Scientist: The target is the bacterial phosphocarrier protein HPr, with this sequence: MKNKFMITNESGLHARPASVFVNNVKSYQSDVIIRKNGKEANGKSLMRILTLGISKGDTIEIEVSGPDEKEAMAAIQNLIDSGLEG

The starting design is a 91-residue minibinder: SKKIKKLKKELDKEVEKADELALSMLAKLPGPEGGKIVDNIIFRPGAISVLNDPKISPEIKKELYKLAREFLKVFRKIERIVAKIEKLEKN

This is the structural model for those sequences.
Amino acid sequence: MKNKFMITNESGLHARPASVFVNNVKSYQSDVIIRKNGKEANGKSLMRILTLGISKGDTIEIEVSGPDEKEAMAAIQNLIDSGLEG
Amino acid sequence: SKKIKKLKKELDKEVEKADELALSMLAKLPGPEGGKIVDNIIFRPGAISVLNDPKISPEIKKELYKLAREFLKVFRKIERIVAKIEKLEKN
Repeated sequence: MKNKFMITNESGLHARPASVFVNNVKSYQSDVIIRKNGKEANGKSLMRILTLGISKGDTIEIEVSGPDEKEAMAAIQNLIDSGLEG
Repeated sequence: SKKIKKLKKELDKEVEKADELALSMLAKLPGPEGGKIVDNIIFRPGAISVLNDPKISPEIKKELYKLAREFLKVFRKIERIVAKIEKLEKN
């Protein structure tokens, strides 16, 4: 499954909001890939997400593949809508 | 490419260590201010002096110092592996 998301929180996907993302998606069996401008990162790895340099206003693509991909994508949607609060 | 594959596997292992250390530091420093401190450690690994902030309790500071020192060791190893991969991919 692939969806596009606009990052609206002030900090983008820096250490704190990226950790909120990682901690919530690590429990799913599905693989999570985050893409920005042709670069991709494992969405379950904090350090790899930080290499993408995602800021407020950026549009990213998230791809989820696996047995619980619908549940994982729904969780991701809720996390981003909530502003990735930690 | 066998050399690069082996180096990428070693890199993945070290990145996992770095992830765990960074997440542990964030867990000990709640809130957005804590996030900024950890961002400074990650992006400026030699700047461990950010832990001298008097707002951080002595017990938490001791734990953070240990985590940050281990993170710096792992980060420097990651840098060396990345440099090896880049040199091999240049050719």

Colleague: All structures and effects here are computed predictions, with no experimental test behind them.

Scientist: With the starting design as the template, what do Pro30Asp and Gly31His do together?

Colleague: Predicted affinity falls. In this binder loop, Gly31 makes a backbone hydrogen bond to the target's Arg16, and Pro30 brushes the same residue. His31 only grazes Arg16, and Asp30 has no lasting contact. Glycine's flexibility and proline's rigidity may both help shape the loop, but this pair doesn't separate their roles.

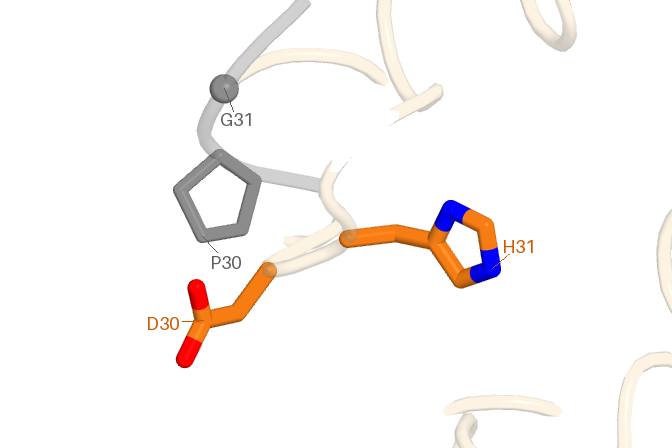
Gly31His and Pro30Asp, with the old binder overlaid on the new pose, old side chains gray and new ones orange; target residues would be blue, but none is near enough to draw. In every panel, a dashed line is a polar contact in that particular model; a bond that most other predictions lack is treated as absent in the text.

Scientist: What about Val38Asn, in the binder's second helix?

Colleague: It is predicted to destabilize the complex severely. Val38 makes only glancing contact with the target's Ala15, which asparagine loses. The binder's Leu26 also stops packing against target Arg16, and its Ile42 leaves target Met47 and Leu50. That suggests the hydrophobic valine helps hold neighbouring parts of the binder in position.

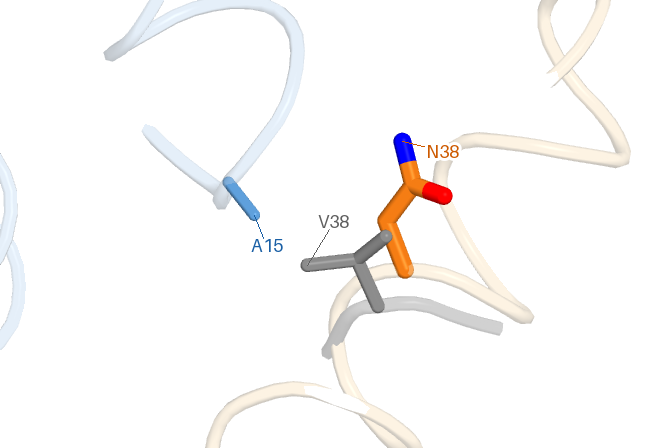
Val38Asn with the target's Ala15.

Scientist: How does Gly31Ala with Phe75Glu fare?

Colleague: This mutant is predicted to bind worse. Like histidine, alanine at binder position 31 loses the backbone hydrogen bond to target Arg16, so even a methyl group may disturb the loop. Neither residue at 75 contacts the target steadily, though replacing an aromatic ring with a charge could unsettle the binder itself.

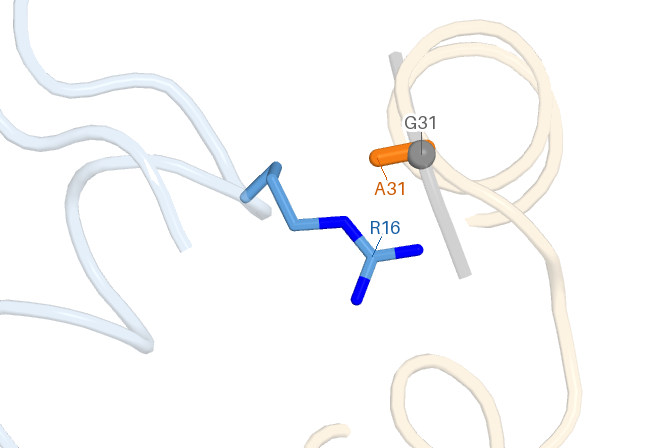
Gly31Ala with the target's Arg16.

Scientist: And Leu23Thr with Phe75Trp?

Colleague: Predicted affinity is lower. Leu23, in the binder's first helix, rests against the target's Ser19 and Leu46, whereas the shorter threonine scarcely reaches Leu46. Trp75 gains packing against target Met47, so the pair may be giving up more hydrophobic contact than it adds.

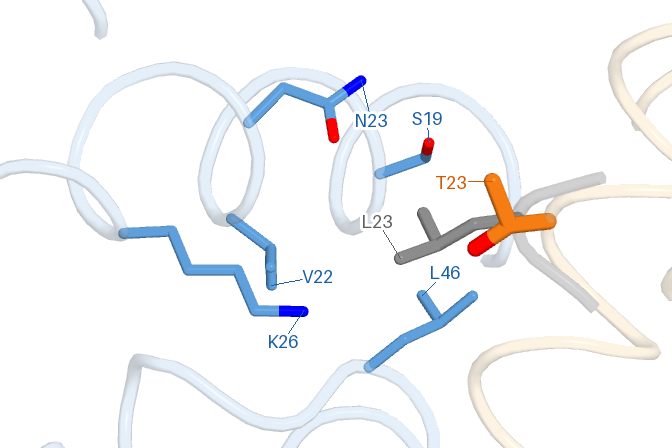
Leu23Thr with target residues including Ser19 and Leu46.

Scientist: What happens with Pro30Glu and Asp39Thr?

Colleague: Predicted affinity falls sharply. Asp39, in the binder's second helix, lies against the target's Ala15 and hydrogen-bonds to its backbone. Threonine loses the bond and most of the contact, and binder Ile42 comes away from target Leu50. Glu30 skims target Arg16 much as proline does. Losing the carboxylate is a plausible cause, though the loop mutation may contribute.

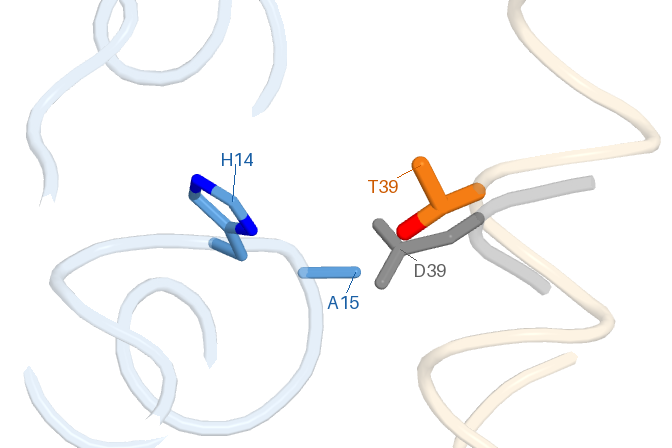
Asp39Thr with the target's His14 and Ala15.

Scientist: What does Leu26Trp do?

Colleague: It is predicted to be highly damaging. The binder's Leu26 fits against the target's Ala15 and Arg16, and its backbone hydrogen-bonds to Arg16. With tryptophan, the binder cannot be placed reliably, so the new contacts are unknown. The large indole ring may simply not fit.

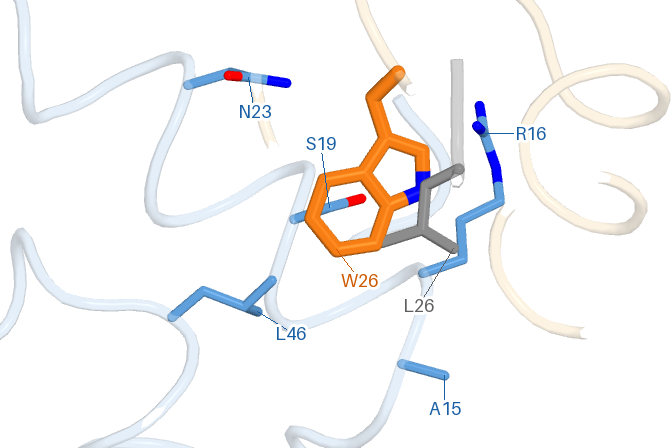
Leu26Trp with target residues including Ala15 and Arg16.

Scientist: How about Asp19Phe with Leu23Phe?

Colleague: The mutant is predicted to bind far worse, and its pose is uncertain. Asp19, in the binder's first helix, hydrogen-bonds to the target's Ser45 and to the backbone of Leu46 and Met47, while nestling against those residues. Phenylalanine cannot make such bonds. The ring at binder position 23 could also crowd target Ser19 and Leu46.

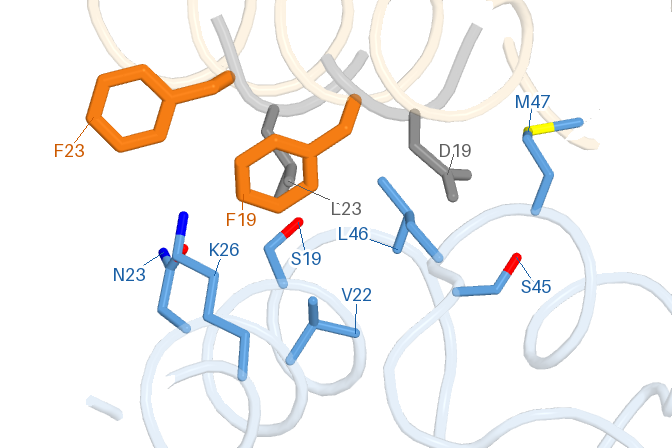
Asp19Phe and Leu23Phe with target residues including Ser19, Ser45, Leu46 and Met47.

Scientist: And Asp19Asn alone?

Colleague: Predicted affinity is much lower, again without a trustworthy pose. Asparagine is about the size of aspartate, but it is neutral and swaps an accepting oxygen for a donating amide group. Backbone NH groups at the start of a helix suit a carboxylate, which is probably what the target's Leu46 and Met47 offer.

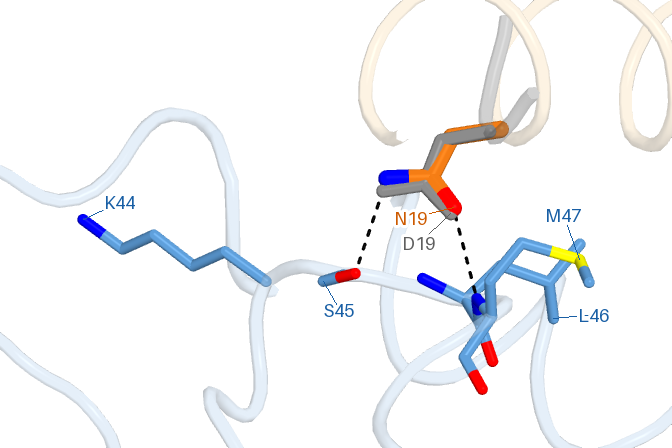
Asp19Asn with the target's Lys44, Ser45, Leu46 and Met47.

Scientist: What comes of Ala18Leu with Lys28Glu?

Colleague: The pair is predicted to be tolerated, with affinity about the same. Both sit in the binder's first helix. Leucine packs against the target's Met47, which alanine hardly reaches, while position 28 has no stable target contact with either charge. The added packing brings no net gain, so the template stays.

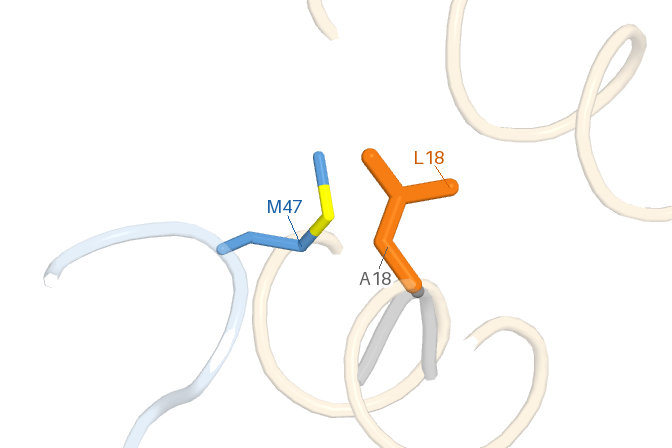
Ala18Leu with the target's Met47.

Scientist: What about Val15Ile with Asp39Glu?

Colleague: They are predicted to destabilize the complex. Isoleucine at binder position 15 leans on the target's Arg48, as valine does. Glu39 keeps the packing and backbone hydrogen bond with target Ala15, and adds both packing and a hydrogen bond with target His14. These contacts don't explain the decline, and either mutation could be responsible.

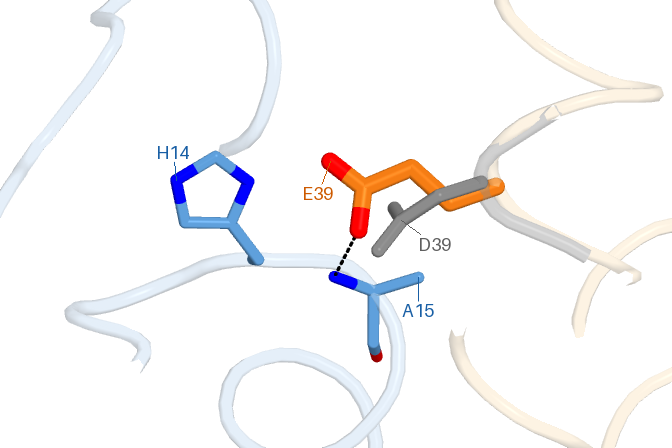
Asp39Glu with the target's His14 and Ala15.

Scientist: How do Phe43Tyr and Phe71Asp fare?

Colleague: Predicted affinity falls. Phe43, in the binder's second helix, sits against the target's Leu50, but tyrosine only brushes it. Phe71, in the fourth helix, covers target Met47, and aspartate loses that contact. Both mutations bring polar groups toward a hydrophobic patch, which likely suits it poorly, though their shares are unclear.

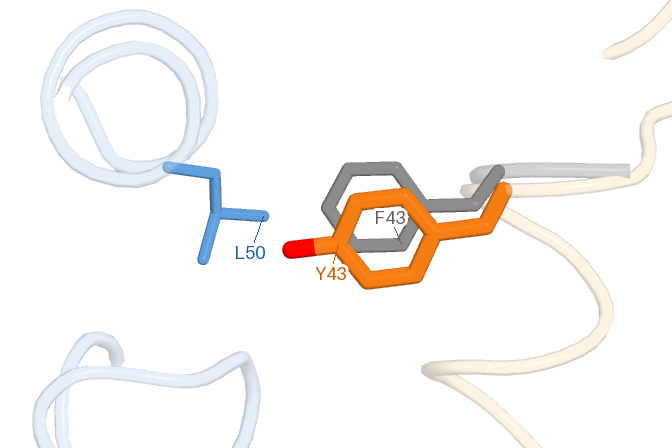
Phe43Tyr with the target's Leu50.

Scientist: And Ala18Ile?

Colleague: Predicted affinity is essentially unchanged. Like leucine, isoleucine extends far enough to pack against the target's Met47, while binder Asp39 loses its packing with target Ala15. Position 18 appears to have room for a larger aliphatic side chain without profiting from it. The template keeps alanine.

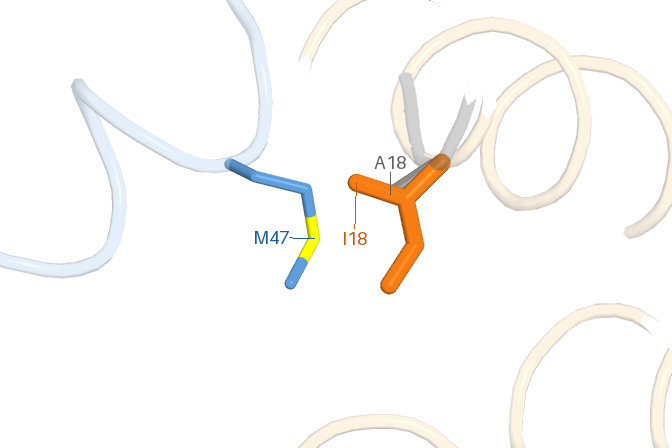
Ala18Ile with the target's Met47.

Scientist: What does Ala47Glu do?

Colleague: Predicted affinity rises, and this mutant becomes the template. Binder position 47 lies in a loop and makes no persistent target contact as either residue, so direct contacts don't account for the gain. Glutamate might influence the loop's shape or the binder's overall charge.

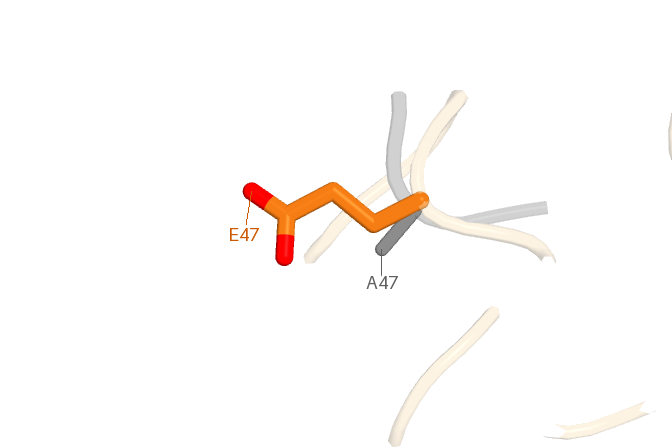
Ala47Glu, with no target residue near enough to draw.

Scientist: On that template, what about Leu23His?

Colleague: It is predicted to bind worse. Histidine keeps leucine's packing against the target's Ser19 and Leu46, reaches target Val22, and adds a hydrogen bond to Ser19. Partly burying a polar ring may cost more than that bond returns. This fits a preference for leucine's shape and hydrophobicity, as the threonine and phenylalanine mutants also suggest.

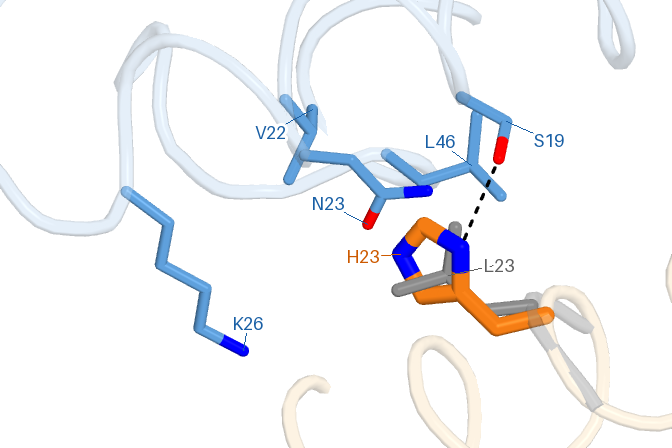
Leu23His with target residues including Ser19, Val22 and Leu46.

Scientist: And Asp19Glu?

Colleague: Predicted affinity falls steeply, and no dependable pose emerges. Glutamate keeps the charge but adds a methylene, which may put the carboxylate out of register with the target's Ser45 and the backbone of Leu46 and Met47. Taken with asparagine and phenylalanine, this suggests the site needs both aspartate's charge and its length.

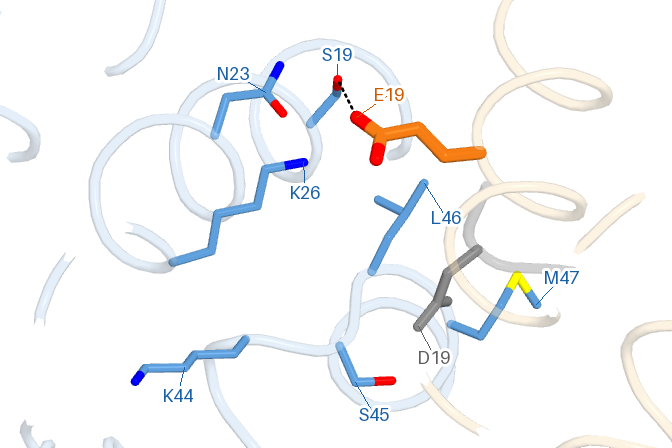
Asp19Glu with target residues including Ser45, Leu46 and Met47.

Scientist: What happens with Asn40Gln and Lys61Arg?

Colleague: The pair is predicted to be advantageous and joins Ala47Glu in the template. Position 40 is in the binder's second helix and 61 in its fourth, and neither engages the target steadily before or after. Glutamine generally suits helices better than asparagine, so the benefit could be internal, but neither mutation can be credited alone.

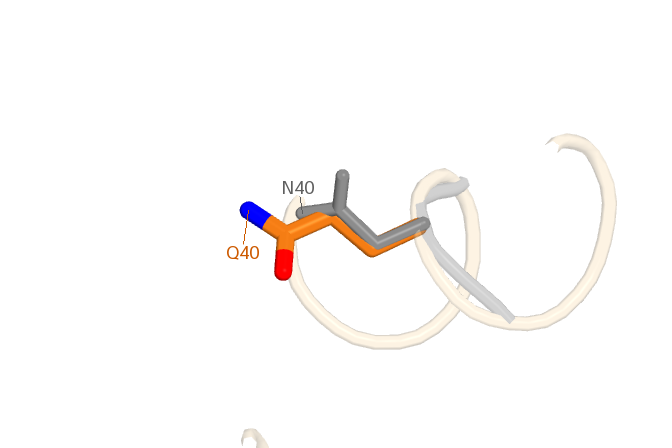
Asn40Gln, with no target residue close enough to show.

Scientist: How about Asp39Glu with Leu51Phe?

Colleague: They are predicted to be very damaging. In this template, Asp39 packs against the target's His14 and Ala15 and hydrogen-bonds to the Ala15 backbone. Glutamate keeps the packing but trades that bond for one to His14. Position 51, in the binder's third helix, has no consistent target contact either way. Both Glu39 mutants have lower predicted affinity, hinting that the shorter acid fits better, but each carries another mutation.

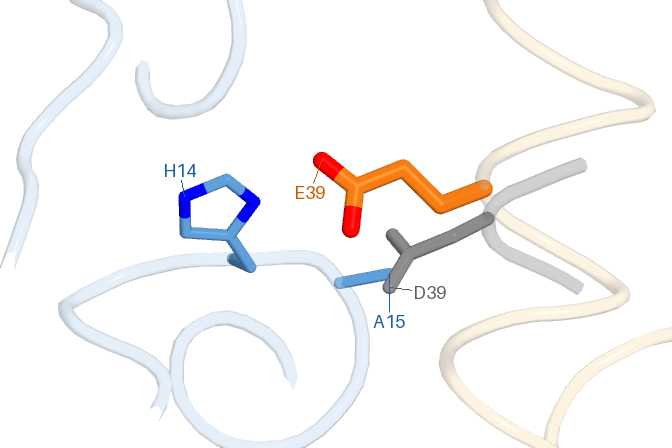
Asp39Glu with the target's His14 and Ala15.

Scientist: Which design is best overall?

Colleague: The one carrying Asn40Gln, Ala47Glu and Lys61Arg, which has a confidently modelled interface and higher predicted affinity than the start: SKKIKKLKKELDKEVEKADELALSMLAKLPGPEGGKIVDQIIFRPGEISVLNDPKISPEIRKELYKLAREFLKVFRKIERIVAKIEKLEKN

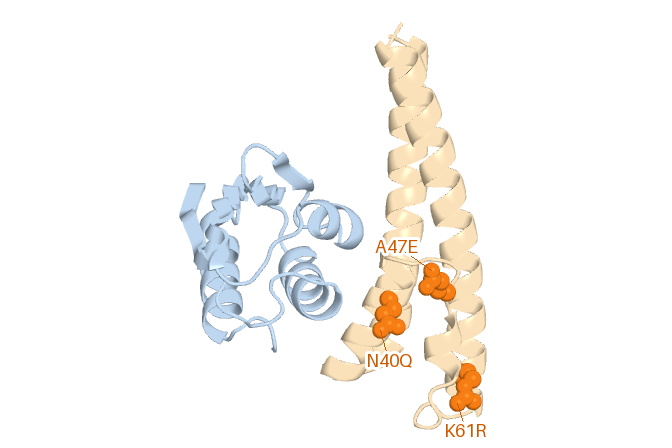
The final complex, with the target pale blue, the binder pale orange and the side chains changed from the start as orange spheres.

Scientist: So what does this target want from a binder?

Colleague: The predictions favor short acidic side chains aimed at its backbone. Binder Asp19, bonded to target Ser45, Leu46 and Met47, is the clearest case, since even close substitutes sharply lower predicted affinity. Asp39 appears to play a similar role at target Ala15. Binder Asp12 forms a salt bridge with target Arg48, with Val15 packed alongside, though no mutant probes that bridge.

Around these, the predictions favor well-fitted hydrophobic side chains: binder Leu23 against target Ser19 and Leu46, Leu26 against Ala15 and Arg16, Ile42 against Met47 and Leu50, and Phe71 against Met47. Val38 seems to support that packing. Phe43 may be worth keeping too, although its contact with target Leu50 is absent from the final model. The backbones of binder Leu26, Leu29 and Gly31 hold target Arg16, with glycine apparently preferred at 31.

The predictions argue against replacing Asp19, putting a bulky ring at 26, or making 23 or 38 polar. Added contacts alone don't raise predicted affinity here, and the gains come from binder positions outside the direct interface.